# Mutating a nanobody against a Ferruginibacter response regulator

The target was a response regulator transcription factor from Ferruginibacter.

Target sequence: MAKILIVEDTEDILEMLDFIIQRHGHQSSVACCRAELLANLSIITPDLILMDVMLKNEDGRKLCKEVKETNPNIKVILLSASFEKLKTYRENKADDFIEKPFDINTLLAKINKHLS

Starting nanobody, numbered sequentially along its chain: QVQLQESGGGLVQPGGSLRLSCAASGSISSNNITGWYRQTPGNQRELVATITDDGRIRYADSLKGRFTISRENAENTVYLQMNSLKPEDTAIYYCKYLDFDYGILINSYWGQGTQVTVSS

Predicted starting complex, target first:
């Protein structure tokens, strides 16, 4: 059981991710933007963040760097429909990536990989 | 394809109750989330409550305690029981059905909306 924070501004994807994560025995919290991400981090320390690259007013790759600078032990997996934005995930300090649309079993396997 | 049929809206006095129904038919997936949203003029739709196919429930924080979401699996129907209604609950209430295959595909469907009016 792990604490997973989902950062996604597309409501359908957010609800699906929240459903999947809780159905597989993890706790989930949600954020749609940088402000909510920071608010969540002020009250919980997640084990892992699922971070969408394309947020309405923000770039999840930059947010990943910000998170890692102050919370280096939190794992971050980047999500995007654009492989171009994901191929350099290590330069953004992310631990992994998932391309959208994604296989749910691949998502769960990557989560478990970084939580062990 | 999924079709949604909403019912149960109407005019009610403050303090009253209504029960909204959303019946889903068609190609019902085993992984689905049904929710109720509401919209007042000039505003975005806001979440009221969701329920998953296996019964996990989420409410908007401001509405917890007055509204109850539930489901009847045998008929693929989701209900929203609204109690202690206030004039600010006046809105069009929409049913949303979200399904997804564990593979790749996410589909969302919206009902046509049902008007709830709370006035003396």
């Amino acid at each position: 059981m792990a604490k997973i924070l989902i950062v996604e501004d597309t409501e359908d994807i957010l609800e699906m991710l929240d459903f999947i994560i809780q159905r597989h025995g993890h706790q989930s919290s949600v954020a749609c933007c940088r402000a909510e991400l920071l608010a969540n981090l002020s009250i919980i320390t997640p084990d892992l963040i699922l971070m969408d690259v394309m947020l309405k007013n923000e770039d999840g790759r930059k947010l990943c760097k910000e998170v890692k600078e102050t919370n280096p032990n939190i794992k971050v997996i980047l999500l995007s429909a654009s492989f171009e934005k994901l191929k350099t995930y290590r330069e953004n300090k992310a631990d992994d990536f998932i391309e959208k649309p994604f296989d749910i079993n691949t998502l769960l396997a990557k989560i478990n990989k970084h939580l062990s | 394809q999924v079709q949604l049929q909403e019912s149960g809206g109407g005019l009610v006095q403050p303090g009253g109750s209504l029960r909204l129904s959303c019946a889903a038919s068609g190609s019902i997936s085993s992984n689905n989330i049904t929710g109720w949203y509401r919209q007042t003029p000039g505003n975005q739709r806001e979440l009221v409550a969701t329920i998953t196919d296996d019964g996990r429930i989420r409410y908007a924080d401001s509405l917890k305690g007055r509204f109850t979401i539930s489901r009847e699996n045998a008929e693929n129907t989701v209900y929203l029981q609204m109690n202690s209604l206030k004039p600010e609950d006046t809105a069009i209430y929409y049913c949303k059905y979200l399904d997804f295959d564990y593979g790749i595909l996410i589909n969302s469907y919206w009902g046509q909306g049902t008007q709830v009016t709370v006035s003396s």

All structures and binding outcomes here were predicted by computation, not measured in the laboratory.

## Design 1: I104A

Predicted affinity for the target improved after I104A. In the nanobody's CDR3, Ile104 had only grazed target Pro101 and Phe102, whereas alanine settled against target Met16 and Phe102. The smaller side chain probably fitted this hydrophobic patch better. Nanobody Arg58 also gained a salt bridge to target Glu15, and the mutation was kept.

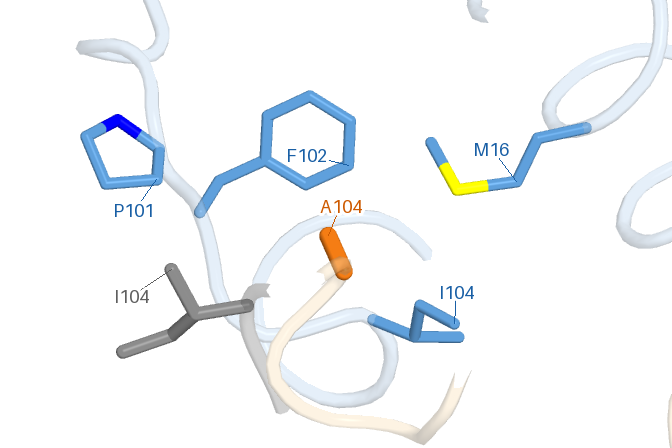
I104A beside target Met16, Pro101 and Phe102, with the old side chain gray, the new one orange and target residues blue. The close-ups each come from a single predicted structure, whose polar contacts are dashed; the text goes by what most predictions agree on, which may be fewer bonds.

## Design 2: Y102V+G103Y

For Y102V+G103Y, predicted affinity rose sharply relative to the best design so far. Valine kept the backbone hydrogen bond to target Ile104 but gave up the packing there. The new tyrosine lay against target Asp103, which glycine had hardly reached. That added surface may have helped, though neither mutation was tested alone. Both were carried forward.

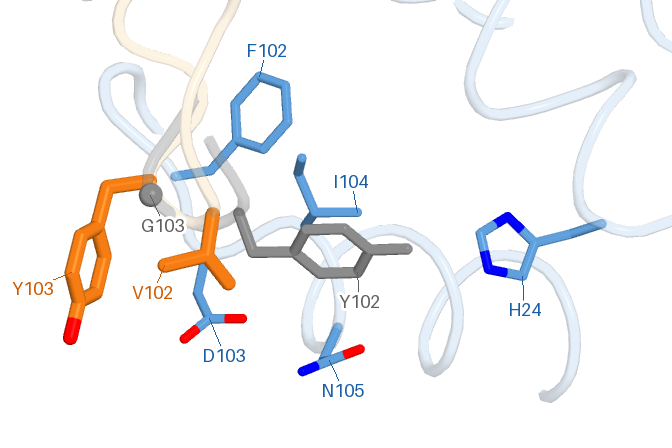
Y102V+G103Y near target Phe102, Asp103 and Ile104.

## Design 3: F100L

The computed change in binding for F100L was a large decrease. Nanobody Phe100 had nestled among target Met16, Phe19, Ile20 and Ile104; with leucine, the complex could not be modelled reliably. This hydrophobic cluster probably needed the larger aromatic ring, and phenylalanine stayed.

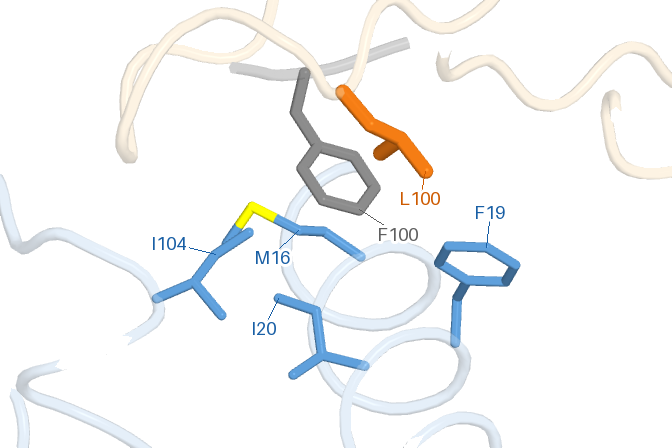
F100L among target Met16, Phe19, Ile20 and Ile104.

## Design 4: N31F

Here N31F kept predicted binding about steady. In CDR1, Asn31 had touched target Phe19 and hydrogen-bonded to target Arg23. Phenylalanine rested against both, apparently an even trade of a polar bond for packing, and was not adopted.

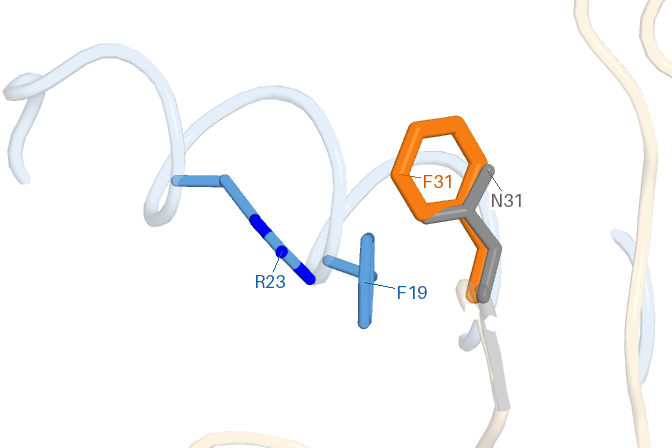
N31F beside target Phe19 and Arg23.

## Design 5: D54E+D101R

Modelled affinity dropped steeply after D54E+D101R. Glutamate preserved the salt bridge to target Arg23 and added packing, while nanobody position 101 still only brushed target Ile104. Nanobody Leu105 even gained contact with target Pro101. The contacts did not explain the loss, and the pair was discarded.

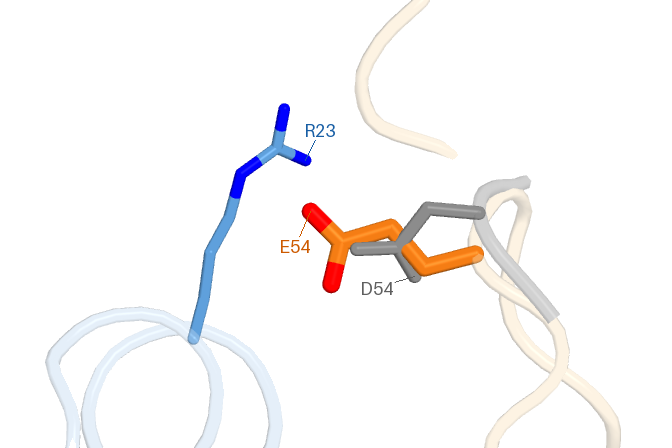
D54E beside target Arg23.

## Design 6: N31I+I33L+S108Y

For N31I+I33L+S108Y, predicted affinity fell far below that of the best design so far. The original residues had hydrogen-bonded to target Arg23, leaned on target Glu15 and Phe19, and hydrogen-bonded to target Asp12, respectively. No trustworthy arrangement emerged for the variant, leaving the cause unresolved, and none of the mutations was kept.

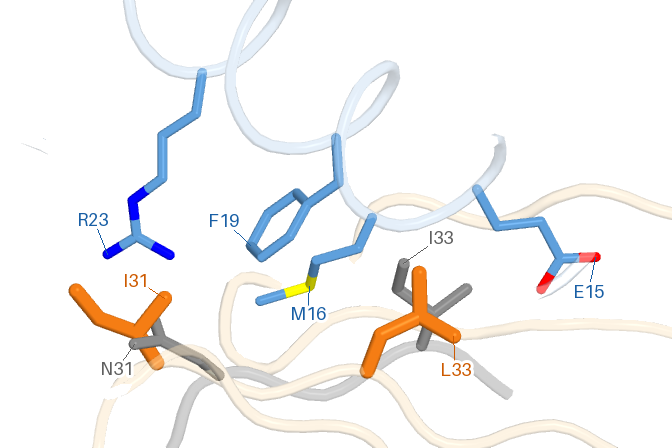
N31I+I33L near target Glu15, Phe19 and Arg23.

## Design 7: L98R

The predicted effect of L98R was a decrease in binding. In CDR3, Leu98 had sat against target Asp12, while arginine formed salt bridges with target Asp12 and Glu15. These may not have repaid the cost of stripping water from the charged groups. Leucine remained.

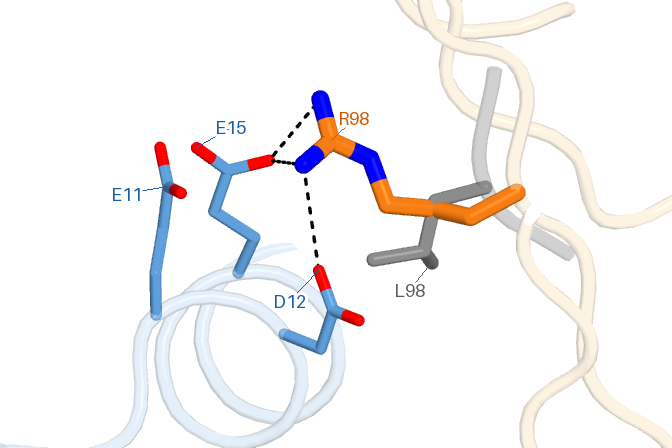
L98R facing target Glu11, Asp12 and Glu15.

## Design 8: K96R+V102I+Y103L

Here K96R+V102I+Y103L lowered computed binding and was set aside. The new residues respectively retained the salt bridge to target Asp12, the backbone bond to target Ile104 and the packing against target Asp103, so the contacts offered no clear reason.

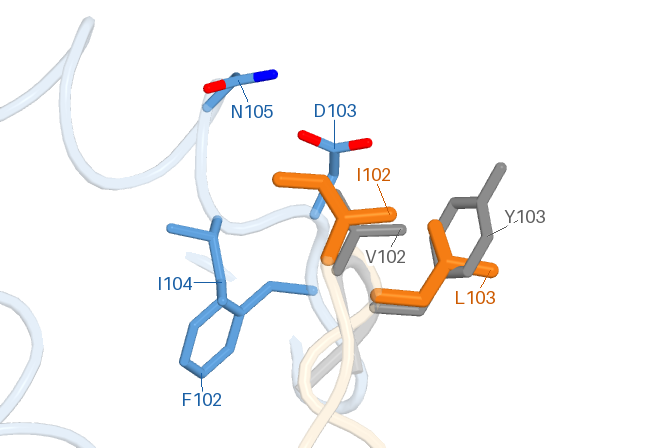
V102I+Y103L near target Asp103 and Ile104.

## Design 9: N31G+D53G+S108P

Predicted affinity was greatly reduced after N31G+D53G+S108P. The glycines removed a hydrogen bond and a salt bridge to target Arg23, and proline removed the hydrogen bond to target Asp12. Losing these polar links without replacement probably caused the decline. The set was dropped.

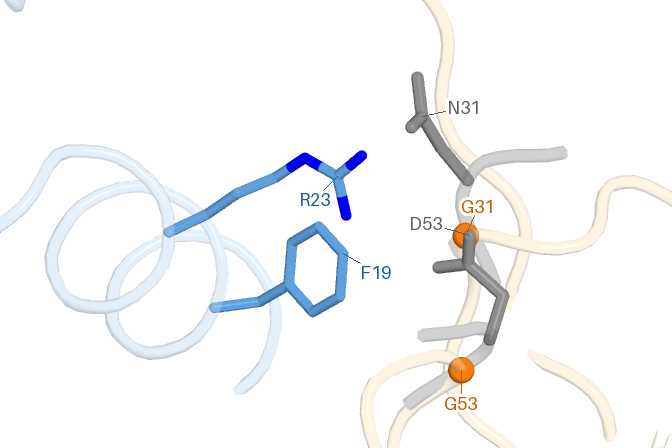
N31G+D53G beside target Phe19 and Arg23.

## Design 10: T52N+D53V

For T52N+D53V, modelled affinity rose above that of the best design so far. In CDR2, asparagine stayed against target Phe19, as threonine had. Valine exchanged aspartate's salt bridge to target Arg23 for packing on the same phenylalanine, and the backbone of nanobody Ser30 gained a hydrogen bond to that arginine. Fuller coverage of the aromatic ring may have helped. Both mutations were kept.

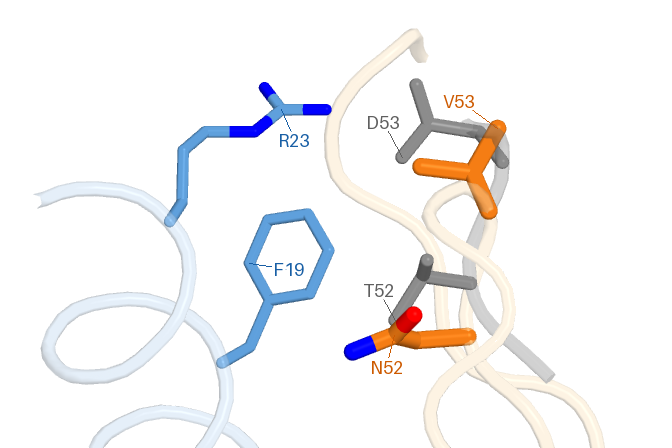
T52N+D53V beside target Phe19 and Arg23.

## Design 11: N32I+V102S+Y103I

The computed change for N32I+V102S+Y103I was a large loss of binding. Nanobody position 32 still only skimmed target Phe19, and serine kept the backbone bond to target Ile104. However, nanobody Ile103 scarcely reached target Asp103, and nanobody Ser30 lost its bond to target Arg23. Either loss could have mattered, and the set was rejected.

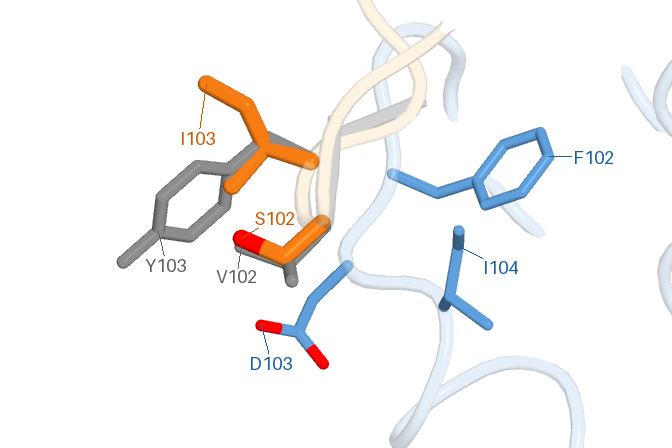
V102S+Y103I near target Phe102, Asp103 and Ile104.

## Design 12: N31L+T34M+R56N

Here N31L+T34M+R56N raised predicted binding and was carried forward. Leucine stayed against target Phe19, though nanobody positions 30 and 31 lost their hydrogen bonds to target Arg23. Nanobody position 34 made no lasting contact before or after. Asparagine still touched target Gln22 but shed arginine's bonds to target Asp18 and Ser28. Nanobody Arg58 gained a salt bridge to target Glu11, which perhaps offset these losses, but no single mutation could be credited.

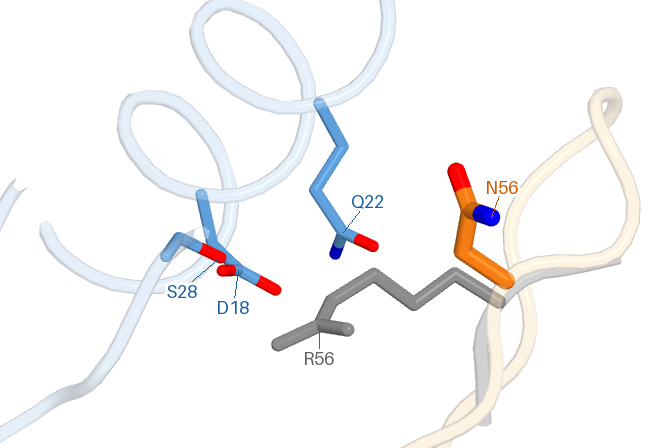
R56N near target Asp18, Gln22 and Ser28.

## Design 13: I33V+L105R

Predicted affinity was essentially unchanged after I33V+L105R. The shorter valine held on to target Phe19 but left target Glu15, suggesting that the latter contact was dispensable. Neither residue at nanobody position 105 engaged the target consistently. The pair was not adopted.

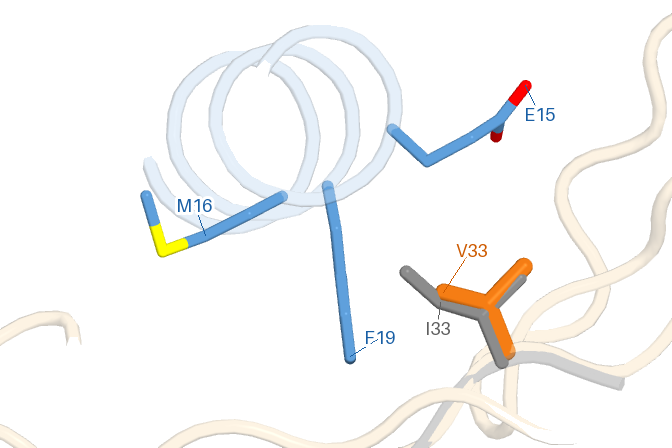
I33V near target Glu15, Met16 and Phe19.

## Design 14: V53A+K96A

For V53A+K96A, computed affinity fell relative to the best design so far. Nanobody Ala53 still met target Phe19, but removing the lysine erased a salt bridge to target Asp12. That loss, or alanine's smaller surface, may have outweighed a new hydrogen bond from nanobody Asn56 to target Gln22. Neither mutation was kept.

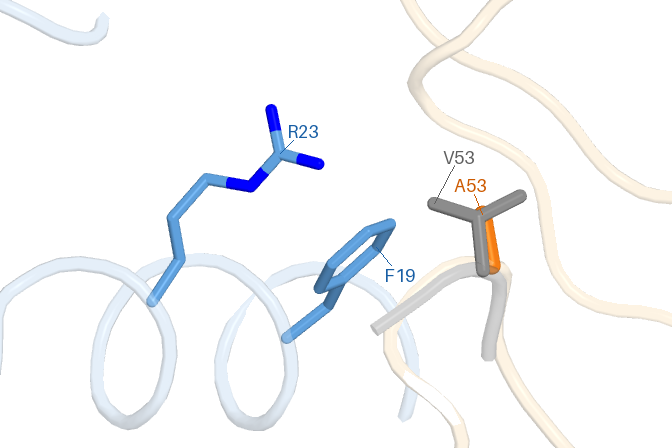
V53A beside target Phe19 and Arg23.

## Design 15: D54P

The modelled change in binding for D54P was a decrease. Proline maintained contact with target Phe19 but could not reproduce aspartate's salt bridge to target Arg23. Nanobody Val53 also came off target Phe19, possibly because proline constrained the loop. Aspartate stayed.

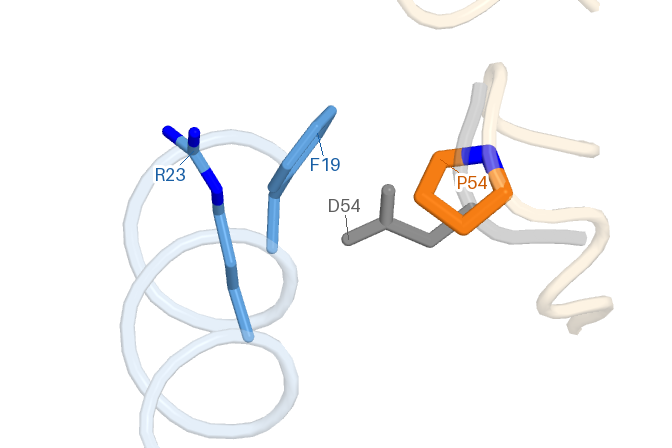
D54P beside target Phe19 and Arg23.

## Design 16: S30W+N52V

Here S30W+N52V lowered predicted binding substantially and was discarded. Tryptophan lost serine's faint contact with target Arg23, while valine remained on target Phe19. Nanobody Leu31 left that ring, and nanobody Thr50 lost its hydrogen bond and packing with target Glu15. New polar links from nanobody Tyr37 and Lys96 to target Glu15, and from nanobody Arg58 to target Asp18, apparently did not compensate.

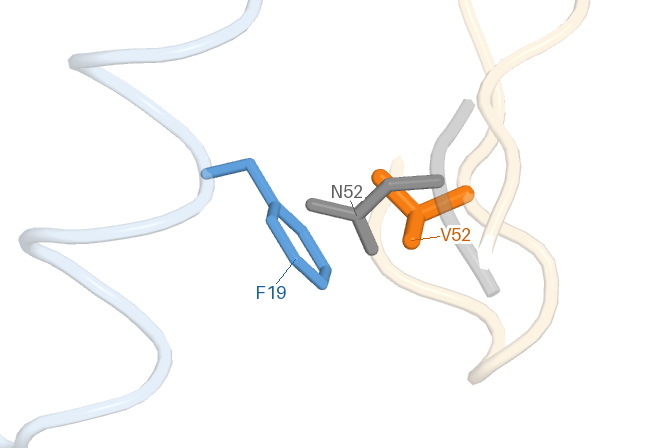
N52V beside target Phe19.

## Design 17: N52F+Y103M

Computed affinity was much reduced after N52F+Y103M. Phenylalanine spread beyond target Phe19 to target Asp18 and Gln22, and methionine still met target Asp103. The contacts around target Glu15 and Asp18 rearranged as in design 16, and nanobody Asp54 slipped off target Phe19. The extra bulk may have displaced CDR2, although losing the tyrosine could also have mattered. Both mutations were dropped.

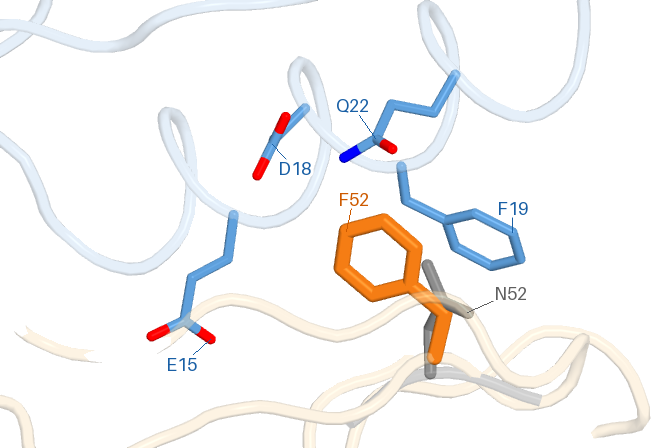
N52F among target Glu15, Asp18, Phe19 and Gln22.

## Design 18: L98I+V102I

For L98I+V102I, predicted affinity stayed roughly level with the best design so far, which was retained. Nanobody Ile98 kept contact with target Asp12 but not Glu15, and nanobody Ile102 preserved the backbone bond to target Ile104. These conservative swaps seemed tolerated together.

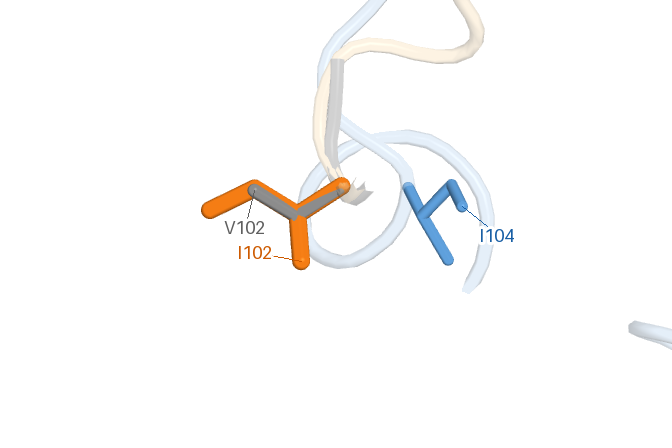
V102I beside target Ile104.

## Design 19: N56D+V102P

The computed change in binding for N56D+V102P was negligible. Aspartate still rested on target Gln22, proline kept the backbone bond to target Ile104, and nanobody Leu31 gained contact with target Arg23. Preserving the existing contacts probably accounted for the even result. The pair was not adopted.

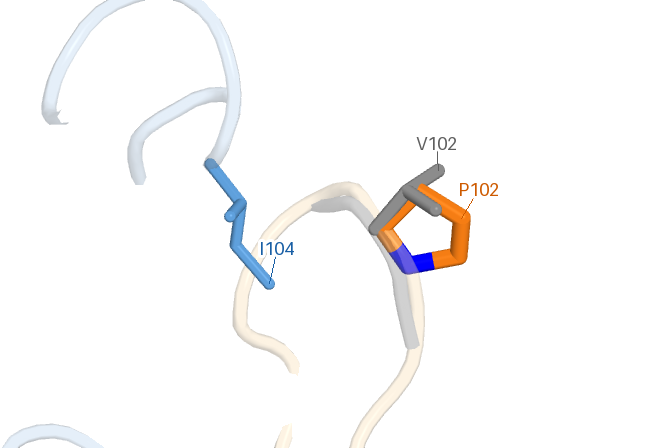
V102P beside target Ile104.

## The final design and what the target wanted

Design 12 was the best overall, with predicted binding far stronger than at the start. It carried N31L+T34M+T52N+D53V+R56N+Y102V+G103Y+I104A, and its interface was modelled with confidence.

Final sequence: QVQLQESGGGLVQPGGSLRLSCAASGSISSLNIMGWYRQTPGNQRELVATINVDGNIRYADSLKGRFTISRENAENTVYLQMNSLKPEDTAIYYCKYLDFDVYALINSYWGQGTQVTVSS

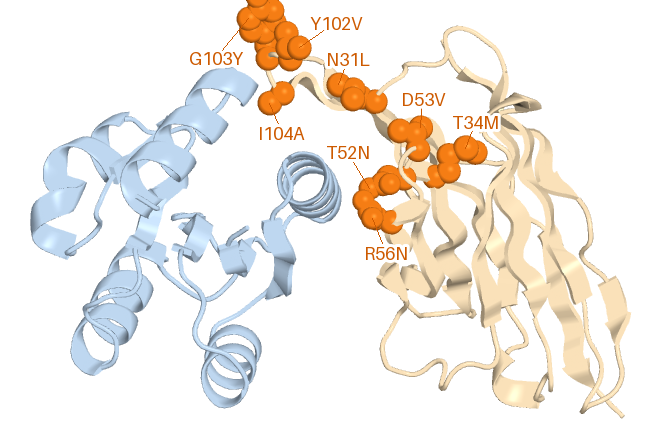
The final complex, with the target pale blue, the nanobody pale orange and side chains that differ from the start as orange spheres.

In the nanobody's CDR3, the predictions favored aromatic Phe100 against target Met16, Phe19, Ile20 and Ile104, and small Ala104 against target Met16 and Phe102. They also appeared to favor nanobody Tyr103 on target Asp103, though it was never changed alone. Nanobody position 102 bonded through its backbone and seemed to accept valine, isoleucine or proline.

Around target Phe19, the predictions favored modestly sized nanobody side chains: Leu31, Ile33, Asn52 and Val53. The preferred design paired nanobody Asp54 with target Arg23. It met the target's acidic Glu11, Asp12 and Glu15 with the nanobody's positive Arg58 and Lys96 and hydrogen-bonding Tyr37, Thr50 and Ser108.

The clearest mutations to avoid were F100L, L98R and D54P, each of which weakened predicted binding on its own. Combinations that replaced nanobody Asn52, Lys96, Tyr103 or Ser108 also fared poorly, as did D54E+D101R. An extra salt bridge or a broader contact did not by itself ensure better predicted affinity.